User: The target is a HypC/HybG/HupF family hydrogenase formation chaperone from an Armatimonadota bacterium.

Target sequence: MCLAVPMRVVKIEGVEAEVEQSGTKLRARIDLIDDVHEGDYVLVHAGFVIQKVDQREAVETLQLLEALGLEPTDLIPSVTNPSTTAHQFNGSRDADAMDN

Starting antibody Fv, numbered sequentially along each chain: VH: DVQLQESGPSLVKPSQTLSLTCSVTGDSIEYNQWSWIRKFPGNRLEYMGFVITDTIMTYNPSLKSRISITRDTSKNQYYLDLNSVTTEDTATYYCANTQKDYWGQGTLVTVSA VL: DIVLTQSPATLSVTPGNSVSLSCRASQSVSSYLHWYQQKSHESPRLLIKYATTLNSGIPSRFSGSGSGTDFTLSINSVETEDFGMYFCQQDYELVGTFGGGTKLEIK

Predicted starting complex, target first:
Amino acid sequence: MCLAVPMRVVKIEGVEAEVEQSGTKLRARIDLIDDVHEGDYVLVHAGFVIQKVDQREAVETLQLLEALGLEPTDLIPSVTNPSTTAHQFNGSRDADAMDN
Amino acid sequence: DVQLQESGPSLVKPSQTLSLTCSVTGDSIEYNQWSWIRKFPGNRLEYMGFVITDTIMTYNPSLKSRISITRDTSKNQYYLDLNSVTTEDTATYYCANTQKDYWGQGTLVTVSA
Amino acid sequence: DIVLTQSPATLSVTPGNSVSLSCRASQSVSSYLHWYQQKSHESPRLLIKYATTLNSGIPSRFSGSGSGTDFTLSINSVETEDFGMYFCQQDYELVGTFGGGTKLEIK
Repeated sequence: MCLAVPMRVVKIEGVEAEVEQSGTKLRARIDLIDDVHEGDYVLVHAGFVIQKVDQREAVETLQLLEALGLEPTDLIPSVTNPSTTAHQFNGSRDADAMDN
Repeated sequence: DVQLQESGPSLVKPSQTLSLTCSVTGDSIEYNQWSWIRKFPGNRLEYMGFVITDTIMTYNPSLKSRISITRDTSKNQYYLDLNSVTTEDTATYYCANTQKDYWGQGTLVTVSA
Repeated sequence: DIVLTQSPATLSVTPGNSVSLSCRASQSVSSYLHWYQQKSHESPRLLIKYATTLNSGIPSRFSGSGSGTDFTLSINSVETEDFGMYFCQQDYELVGTFGGGTKLEIK
């Protein structure tokens, strides 16, 4: 069972946002759901923000991952390579496979 | 290599439901955005909608009352159901992932009495 | 609904000459405008993404320009394999729309 990792909305530009967790950054569309703002915690799938998560719930989820010995960055799937969970992040996203 | 293949009937009667399957090989449909797009006679293209989870889909507003796009990740397939068809639904139907530029070959569906 | 209007509807050109195809949006789509080619009996093929970015594997004689509402696809020195239909598509909206297309044909 895959655990969904909460990501924090860092910056909104038009219909997209940059989201981040533990140094991993992704871009995602924010127009599937209403009222996404900077500072929100969200779940991302297939290049879309699909759900807001309240901050307390996000912290509890991250604490659960830590208690299970799971690193959040190892559970964040790349949009460009869905069979891997490794973050491709070291300074940039893989732009060729993502929406934008 | 990723391949998408449409399958289903080539002839459907008015008022029936048009049901198509897209079979995907070489990539998992669990991730990414998977779409149906149709081309009418006269070369007009219409984006019908897409699916990203078992429960999250987005549809063209003009079709919203008639369309369903679903998936079965265990078969690596996703589906189009278009209800209450008329002759105006005659088109070539493509399954696609436009973000990765994956397209099926297209299947012509004729709606005729 | 965002309407994309392509012009001309048909463009006749002698191979070796250059052409420009227009796509105009009824309201701003920012840079969320993409260009596709579709030849007879083939599926669409992405040429240009985000108004100006050449898709991998597409010849450099293709280029795109514009933003907002006014977009152009340019083909420098048209080759015989370039004849067919060209569509613009916006995905500023979640379910985007296509233009009506431009047919590029041999003069």

Advisor: All structures and binding effects discussed here are computed predictions, not measurements.

User: What does heavy-chain Ile56→Phe + light-chain Glu93→Asp do?

Advisor: Predicted affinity decreases sharply, so the starting design remains the baseline. Heavy-chain Ile56 rests against target Ile50, while light-chain Glu93 grazes target Arg29. The variant has no reliable binding geometry, so crowding by the larger phenylalanine is only a possibility.

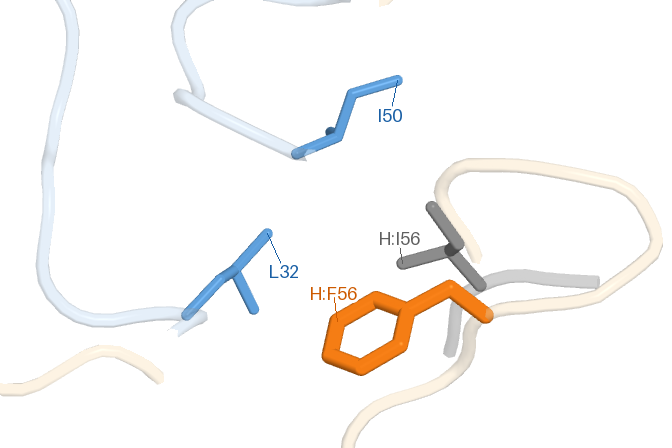
Heavy-chain Ile56→Phe is shown near target Leu32 and Ile50, with the old side chain gray, the new one orange and target residues blue. Each close-up shows one of several predicted models, with close polar atoms joined by dashes; the text goes by what most predictions agree on, which may be fewer bonds.

User: What about heavy-chain Tyr31→Arg + Thr53→Lys?

Advisor: This pair is predicted to destabilize the complex greatly. Both original residues lie against target His45, and the tyrosine also meets target Pro82. Two long, positive side chains may suit this patch poorly, though their placement is uncertain.

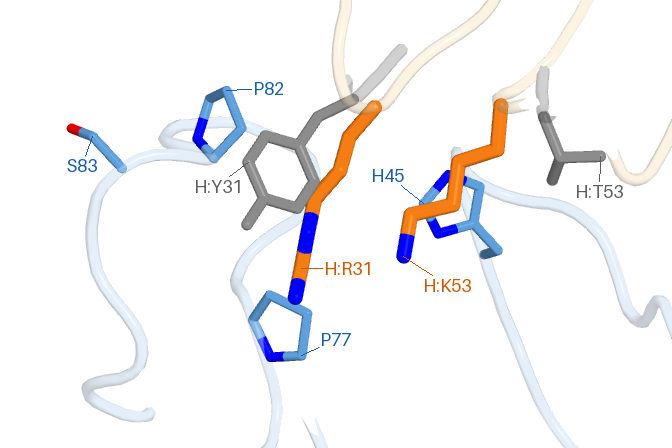
Heavy-chain Tyr31→Arg + Thr53→Lys appears with target His45, Pro77, Pro82 and Ser83.

User: And heavy-chain Asn32→Ser + light-chain Tyr92→Gly?

Advisor: Predicted affinity increases, making this the baseline. The serine, like the asparagine, only skims the target, and the glycine gives up packing against target Val15 and a backbone hydrogen bond to target Arg29. However, the antibody shifts, bringing heavy-chain Tyr31 against target Pro77 and heavy-chain Lys100 against target Ser83. Smaller residues may permit this repositioning, but neither change can be credited alone.

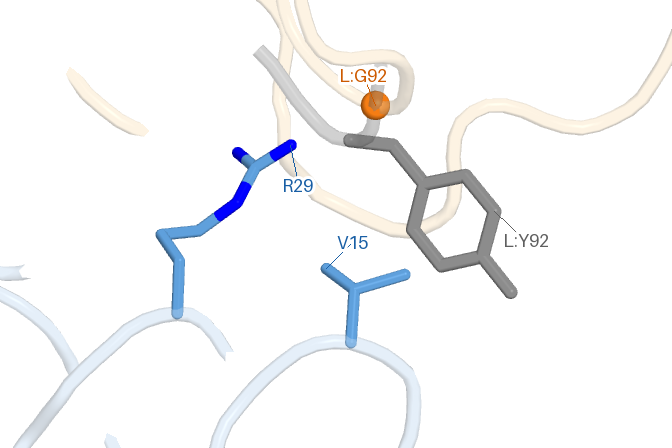
Light-chain Tyr92→Gly is shown beside target Val15 and Arg29.

User: How does heavy-chain Glu30→Asp + Gln33→Leu fare?

Advisor: The predicted effect is negative. Aspartate keeps the backbone hydrogen bond to target His45, and leucine still meets target Phe48. The antibody moves, though, and heavy-chain Phe50 loses its packing against that same ring, which may explain the cost.

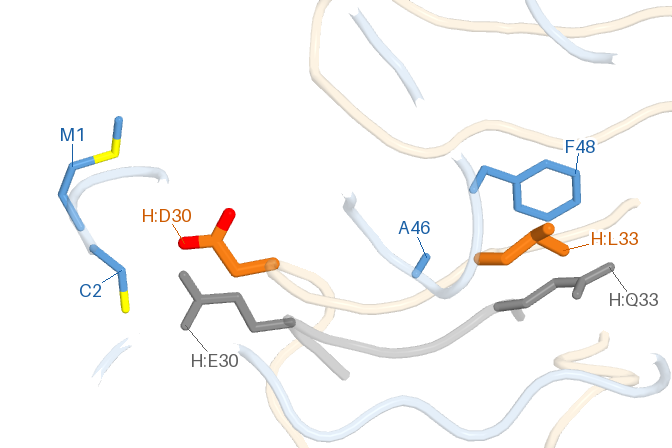
Heavy-chain Glu30→Asp + Gln33→Leu appears with target Met1, Cys2, Ala46 and Phe48.

User: What happens with heavy-chain Tyr31→Phe + Ser32→Asp?

Advisor: Predicted affinity is about the same, and the baseline stays. In a shifted complex, the ring, now without its hydroxyl, keeps target His45 and trades target Pro77 for Cys2. Aspartate, like serine, only brushes target Ala46.

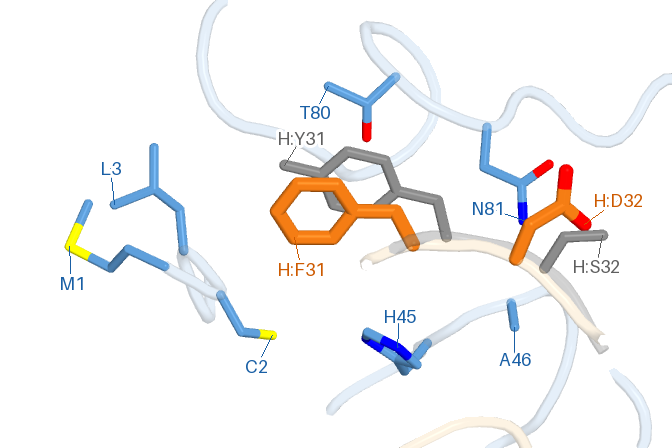
Heavy-chain Tyr31→Phe + Ser32→Asp is drawn with target residues including Cys2, His45 and Ala46.

User: What about heavy-chain Ile52→Leu + light-chain Lys49→Tyr?

Advisor: The predicted effect is strongly negative. Heavy-chain Ile52 fits against target Ala46 and Phe48 and makes a backbone hydrogen bond to target His45, whereas light-chain Lys49, in the framework, hardly reaches the target. No dependable arrangement emerges for the variant. Leucine's different branching may fit badly, but the tyrosine could also contribute.

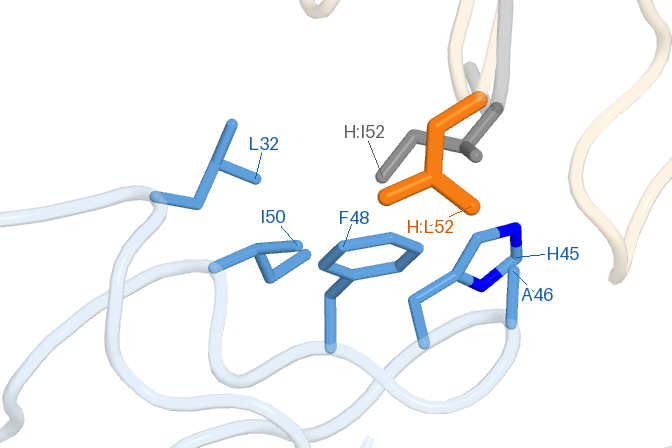
Heavy-chain Ile52→Leu is shown near target His45, Ala46 and Phe48.

User: And heavy-chain Phe50→Gly + Ile52→Tyr?

Advisor: Predicted affinity decreases steeply. Both original side chains press against target Phe48, and the variant cannot be placed with confidence. Plausibly, glycine leaves a gap in this hydrophobic cluster that the differently shaped tyrosine cannot fill.

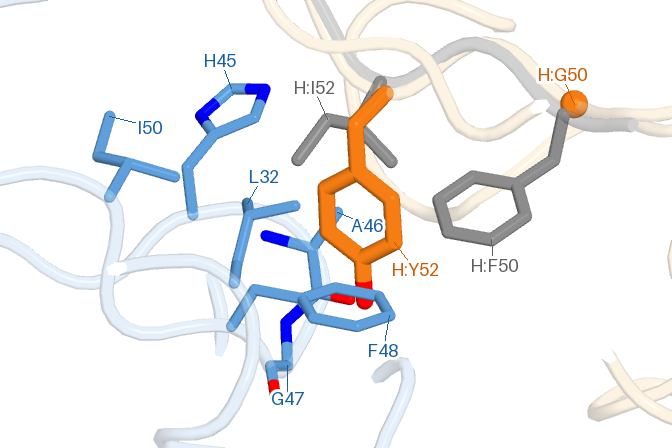
Heavy-chain Phe50→Gly + Ile52→Tyr appears with target His45, Ala46, Phe48 and their neighbors.

User: What does heavy-chain Gln33→Leu + light-chain Asp91→Ser do?

Advisor: It is predicted to destabilize the complex severely. The antibody shifts, yet leucine retains the packing against target Phe48 and serine retains the backbone hydrogen bond to target Arg29. These contacts do not explain the loss.

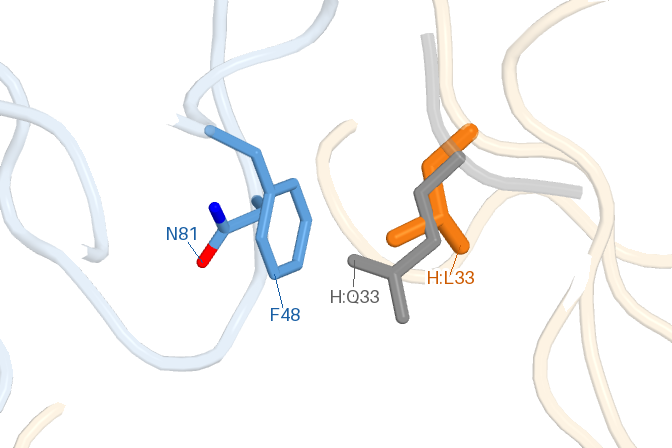
Heavy-chain Gln33→Leu is shown with target Phe48 and Asn81.

User: How about heavy-chain Ser32→Gly + Gln33→Ala?

Advisor: The predicted effect is neutral, so neither change is kept. Glycine stays in marginal contact, alanine only grazes target Phe48, and a shift takes away heavy-chain Lys100's packing against target Ser83. The glutamine's closer contact with target Phe48 therefore seems dispensable here.

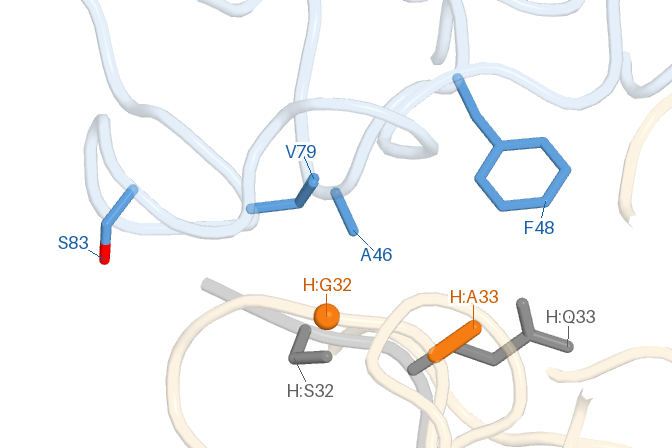
Heavy-chain Ser32→Gly + Gln33→Ala appears beside target Ala46, Phe48, Val79 and Ser83.

User: And heavy-chain Tyr31→Leu + light-chain Gly92→Leu?

Advisor: Predicted affinity hardly moves, and the baseline stands. The heavy-chain leucine loses the ring's packing against target His45 and Pro77, and heavy-chain Lys100 no longer rests on target Ser83. The light-chain leucine gains contact with target Val15 and a backbone hydrogen bond to target Arg29, so gains and losses may cancel.

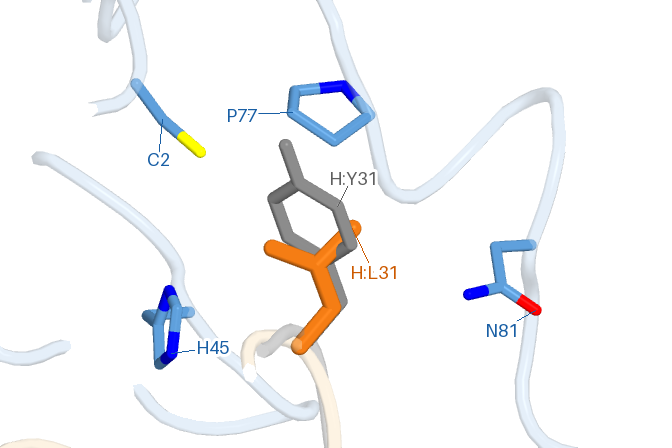
Heavy-chain Tyr31→Leu is drawn with target Cys2, His45, Pro77 and Asn81.

User: What comes of heavy-chain Ile52→Val + light-chain Tyr50→His?

Advisor: A large decrease in affinity is predicted. Valine shortens a side chain that sits against target Ala46 and Phe48, while the tyrosine only skims target Ala86 and His87. Lost hydrophobic packing is a reasonable guess, but the variant's geometry is unresolved and the two changes cannot be separated.

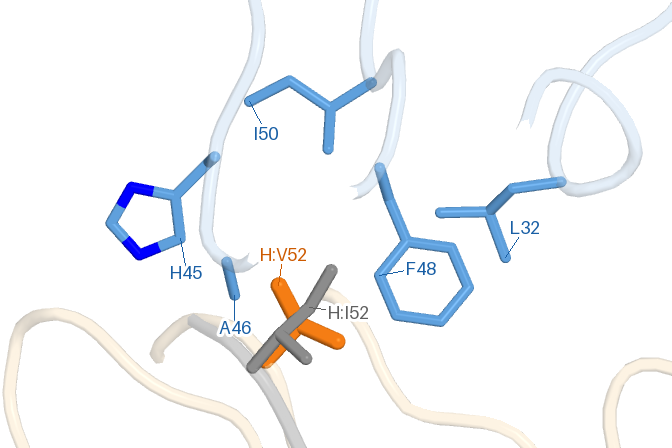
Heavy-chain Ile52→Val is shown near target His45, Ala46 and Phe48.

User: What about heavy-chain Thr58→Val + Lys100→Ser?

Advisor: This pair is predicted to stabilize the complex and joins the baseline. Valine, like threonine, just brushes target Leu32. Where lysine leans on target Ser83, serine hydrogen-bonds to that residue's backbone as the antibody shifts. A short polar side chain may suit this loop better than a long charged one, although the valine may help too.

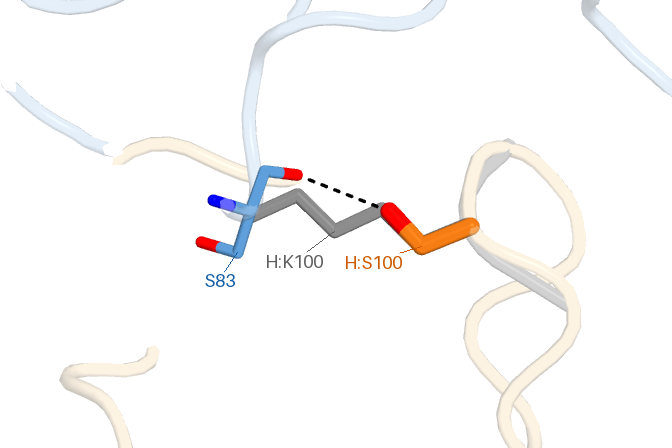
Heavy-chain Lys100→Ser appears beside target Ser83.

User: How does heavy-chain Ser32→Tyr + light-chain Tyr32→Lys fare?

Advisor: Predicted affinity decreases. The heavy-chain serine, which now hydrogen-bonds to target Ser83, gives way to a ring lying along target Thr80, Asn81 and Pro82. The antibody moves, and heavy-chain Tyr31 loses its packing against target His45 and Pro77. The light-chain lysine still meets target Val15 and replaces a hydrogen bond to target Glu16 with a salt bridge, but repulsion from nearby target Arg29 may offset that.

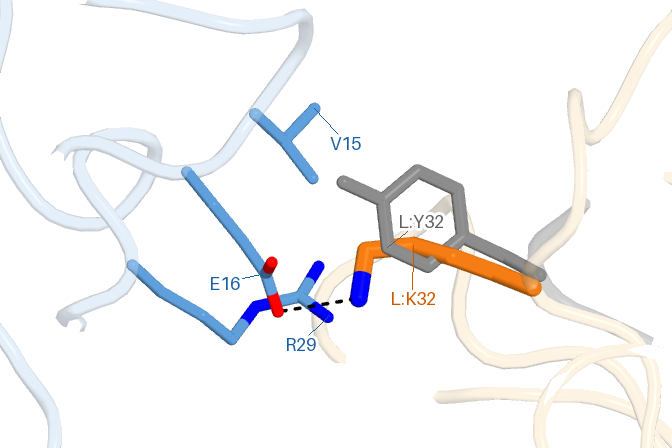
Light-chain Tyr32→Lys is shown with target Val15, Glu16 and Arg29.

User: And heavy-chain Ser100→Thr + light-chain Tyr50→Glu?

Advisor: The predicted effect is negative. In the shifted complex, threonine rests on target Pro82 and lacks serine's bond to the target Ser83 backbone. Glutamate replaces a lightly touching ring with a negative charge near target Glu16. Either the missing bond or the repulsion could be responsible.

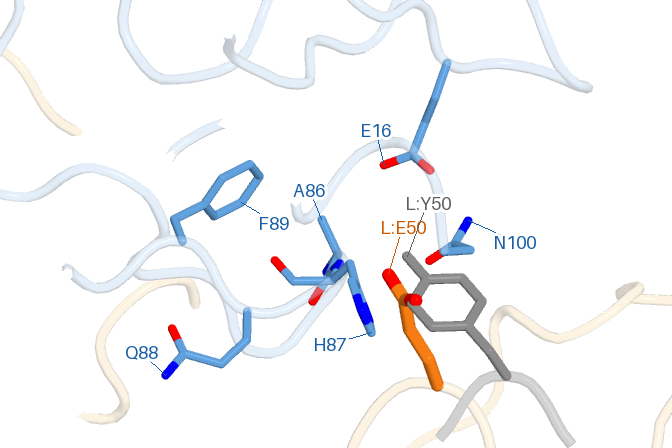
Light-chain Tyr50→Glu appears with target residues including Glu16, His87 and Gln88.

User: What does heavy-chain Ile56→Glu + light-chain Leu94→Ile do?

Advisor: It is predicted to destabilize the complex greatly. The antibody shifts, and glutamate largely loses the contact with target Ile50, a hydrophobic partner ill suited to a charge. The light-chain isoleucine keeps target Asp31, Leu32 and Phe48, but loses packing against target Ser92 and Arg93 and a backbone-to-backbone hydrogen bond with target Gly91. Both changes may matter.

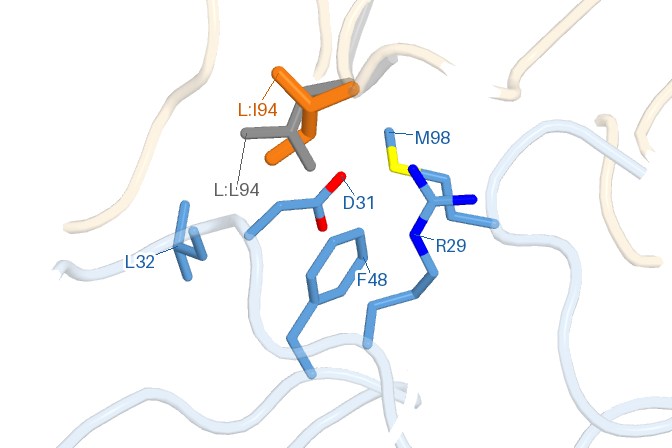
Light-chain Leu94→Ile is drawn near target Asp31, Leu32 and Phe48.

User: How about heavy-chain Phe50→Tyr + light-chain Gly96→Leu?

Advisor: Affinity is predicted to decrease. Tyrosine still meets target Phe48, but leucine finds no consistent partner where glycine skims target Asn90 and Gly91. As the antibody moves, heavy-chain Ile52 trades target Ala46 for Leu32, and heavy-chain Asp27 reaches target Pro82. Added bulk may disturb the fit, though the contacts show no clear cause.

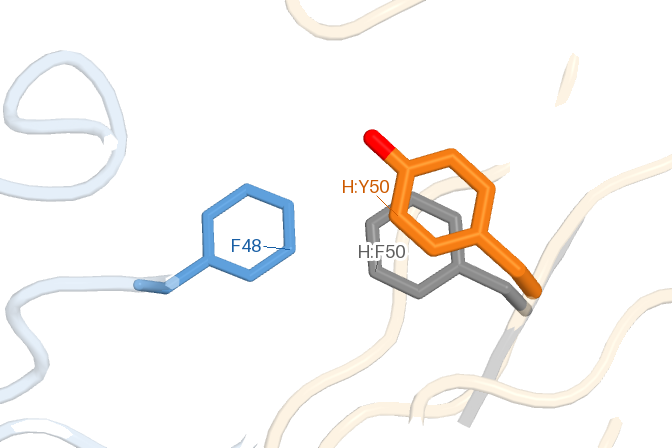
Heavy-chain Phe50→Tyr is shown beside target Phe48.

User: And heavy-chain Val58→Leu + light-chain Gly92→Leu?

Advisor: Predicted affinity is essentially unchanged, so neither is kept. Both leucines make closer contacts, the heavy-chain one with target Leu32 and the light-chain one with target Val15, plus a backbone hydrogen bond to target Arg29. A shift also brings heavy-chain Asp27 to target Asn81 and Pro82 and heavy-chain Trp34 to target Ser83, while heavy-chain Tyr31 leaves target His45. Extra contacts need not raise predicted affinity.

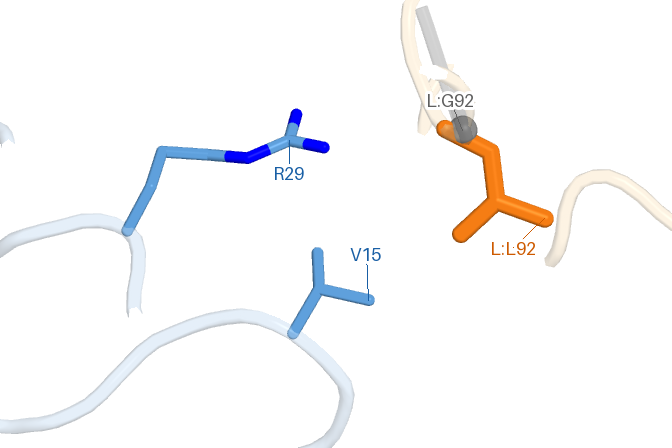
Light-chain Gly92→Leu appears with target Val15 and Arg29.

User: Which design comes out best overall?

Advisor: The one carrying heavy-chain Asn32→Ser + Thr58→Val + Lys100→Ser and light-chain Tyr92→Gly. Its predicted affinity is far above the starting design's, with moderate confidence in the modelled interface.

Its sequence: VH: DVQLQESGPSLVKPSQTLSLTCSVTGDSIEYSQWSWIRKFPGNRLEYMGFVITDTIMVYNPSLKSRISITRDTSKNQYYLDLNSVTTEDTATYYCANTQSDYWGQGTLVTVSA VL: DIVLTQSPATLSVTPGNSVSLSCRASQSVSSYLHWYQQKSHESPRLLIKYATTLNSGIPSRFSGSGSGTDFTLSINSVETEDFGMYFCQQDGELVGTFGGGTKLEIK

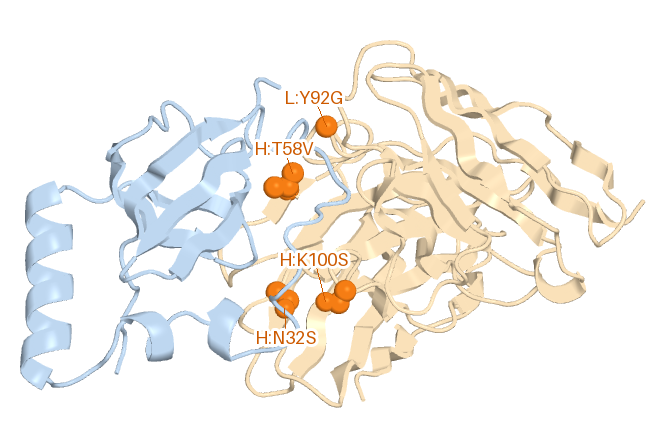
The whole final complex is shown with the target pale blue, the antibody pale orange and side chains that differ from the start as orange spheres.

User: What does this target want from a binder?

Advisor: The predictions favor a closely fitted hydrophobic center: heavy-chain Phe50 and Ile52 and light-chain Leu94 around target Phe48, with heavy-chain Ile56 against target Ile50. Around it, they favor heavy-chain Tyr31 or a similar uncharged residue near target His45, light-chain Tyr32 against target Val15 and Glu16, and small polar residues at heavy-chain positions 32 and 100 that hydrogen-bond to target Ser83. Light-chain Asp91, Leu94 and Val95 engage the target loop from Phe89 to Arg93, partly through backbone hydrogen bonds. Heavy-chain position 58 and light-chain position 92 appear more tolerant.

Because the changes come in pairs, preferences at single positions remain inferences. The predictions disfavor variants that reshape the hydrophobic center, even conservatively, or put leucine at heavy-chain position 33. They also argue against adding positive charge near target His45 or Arg29, or negative charge near target Glu16 or Ile50.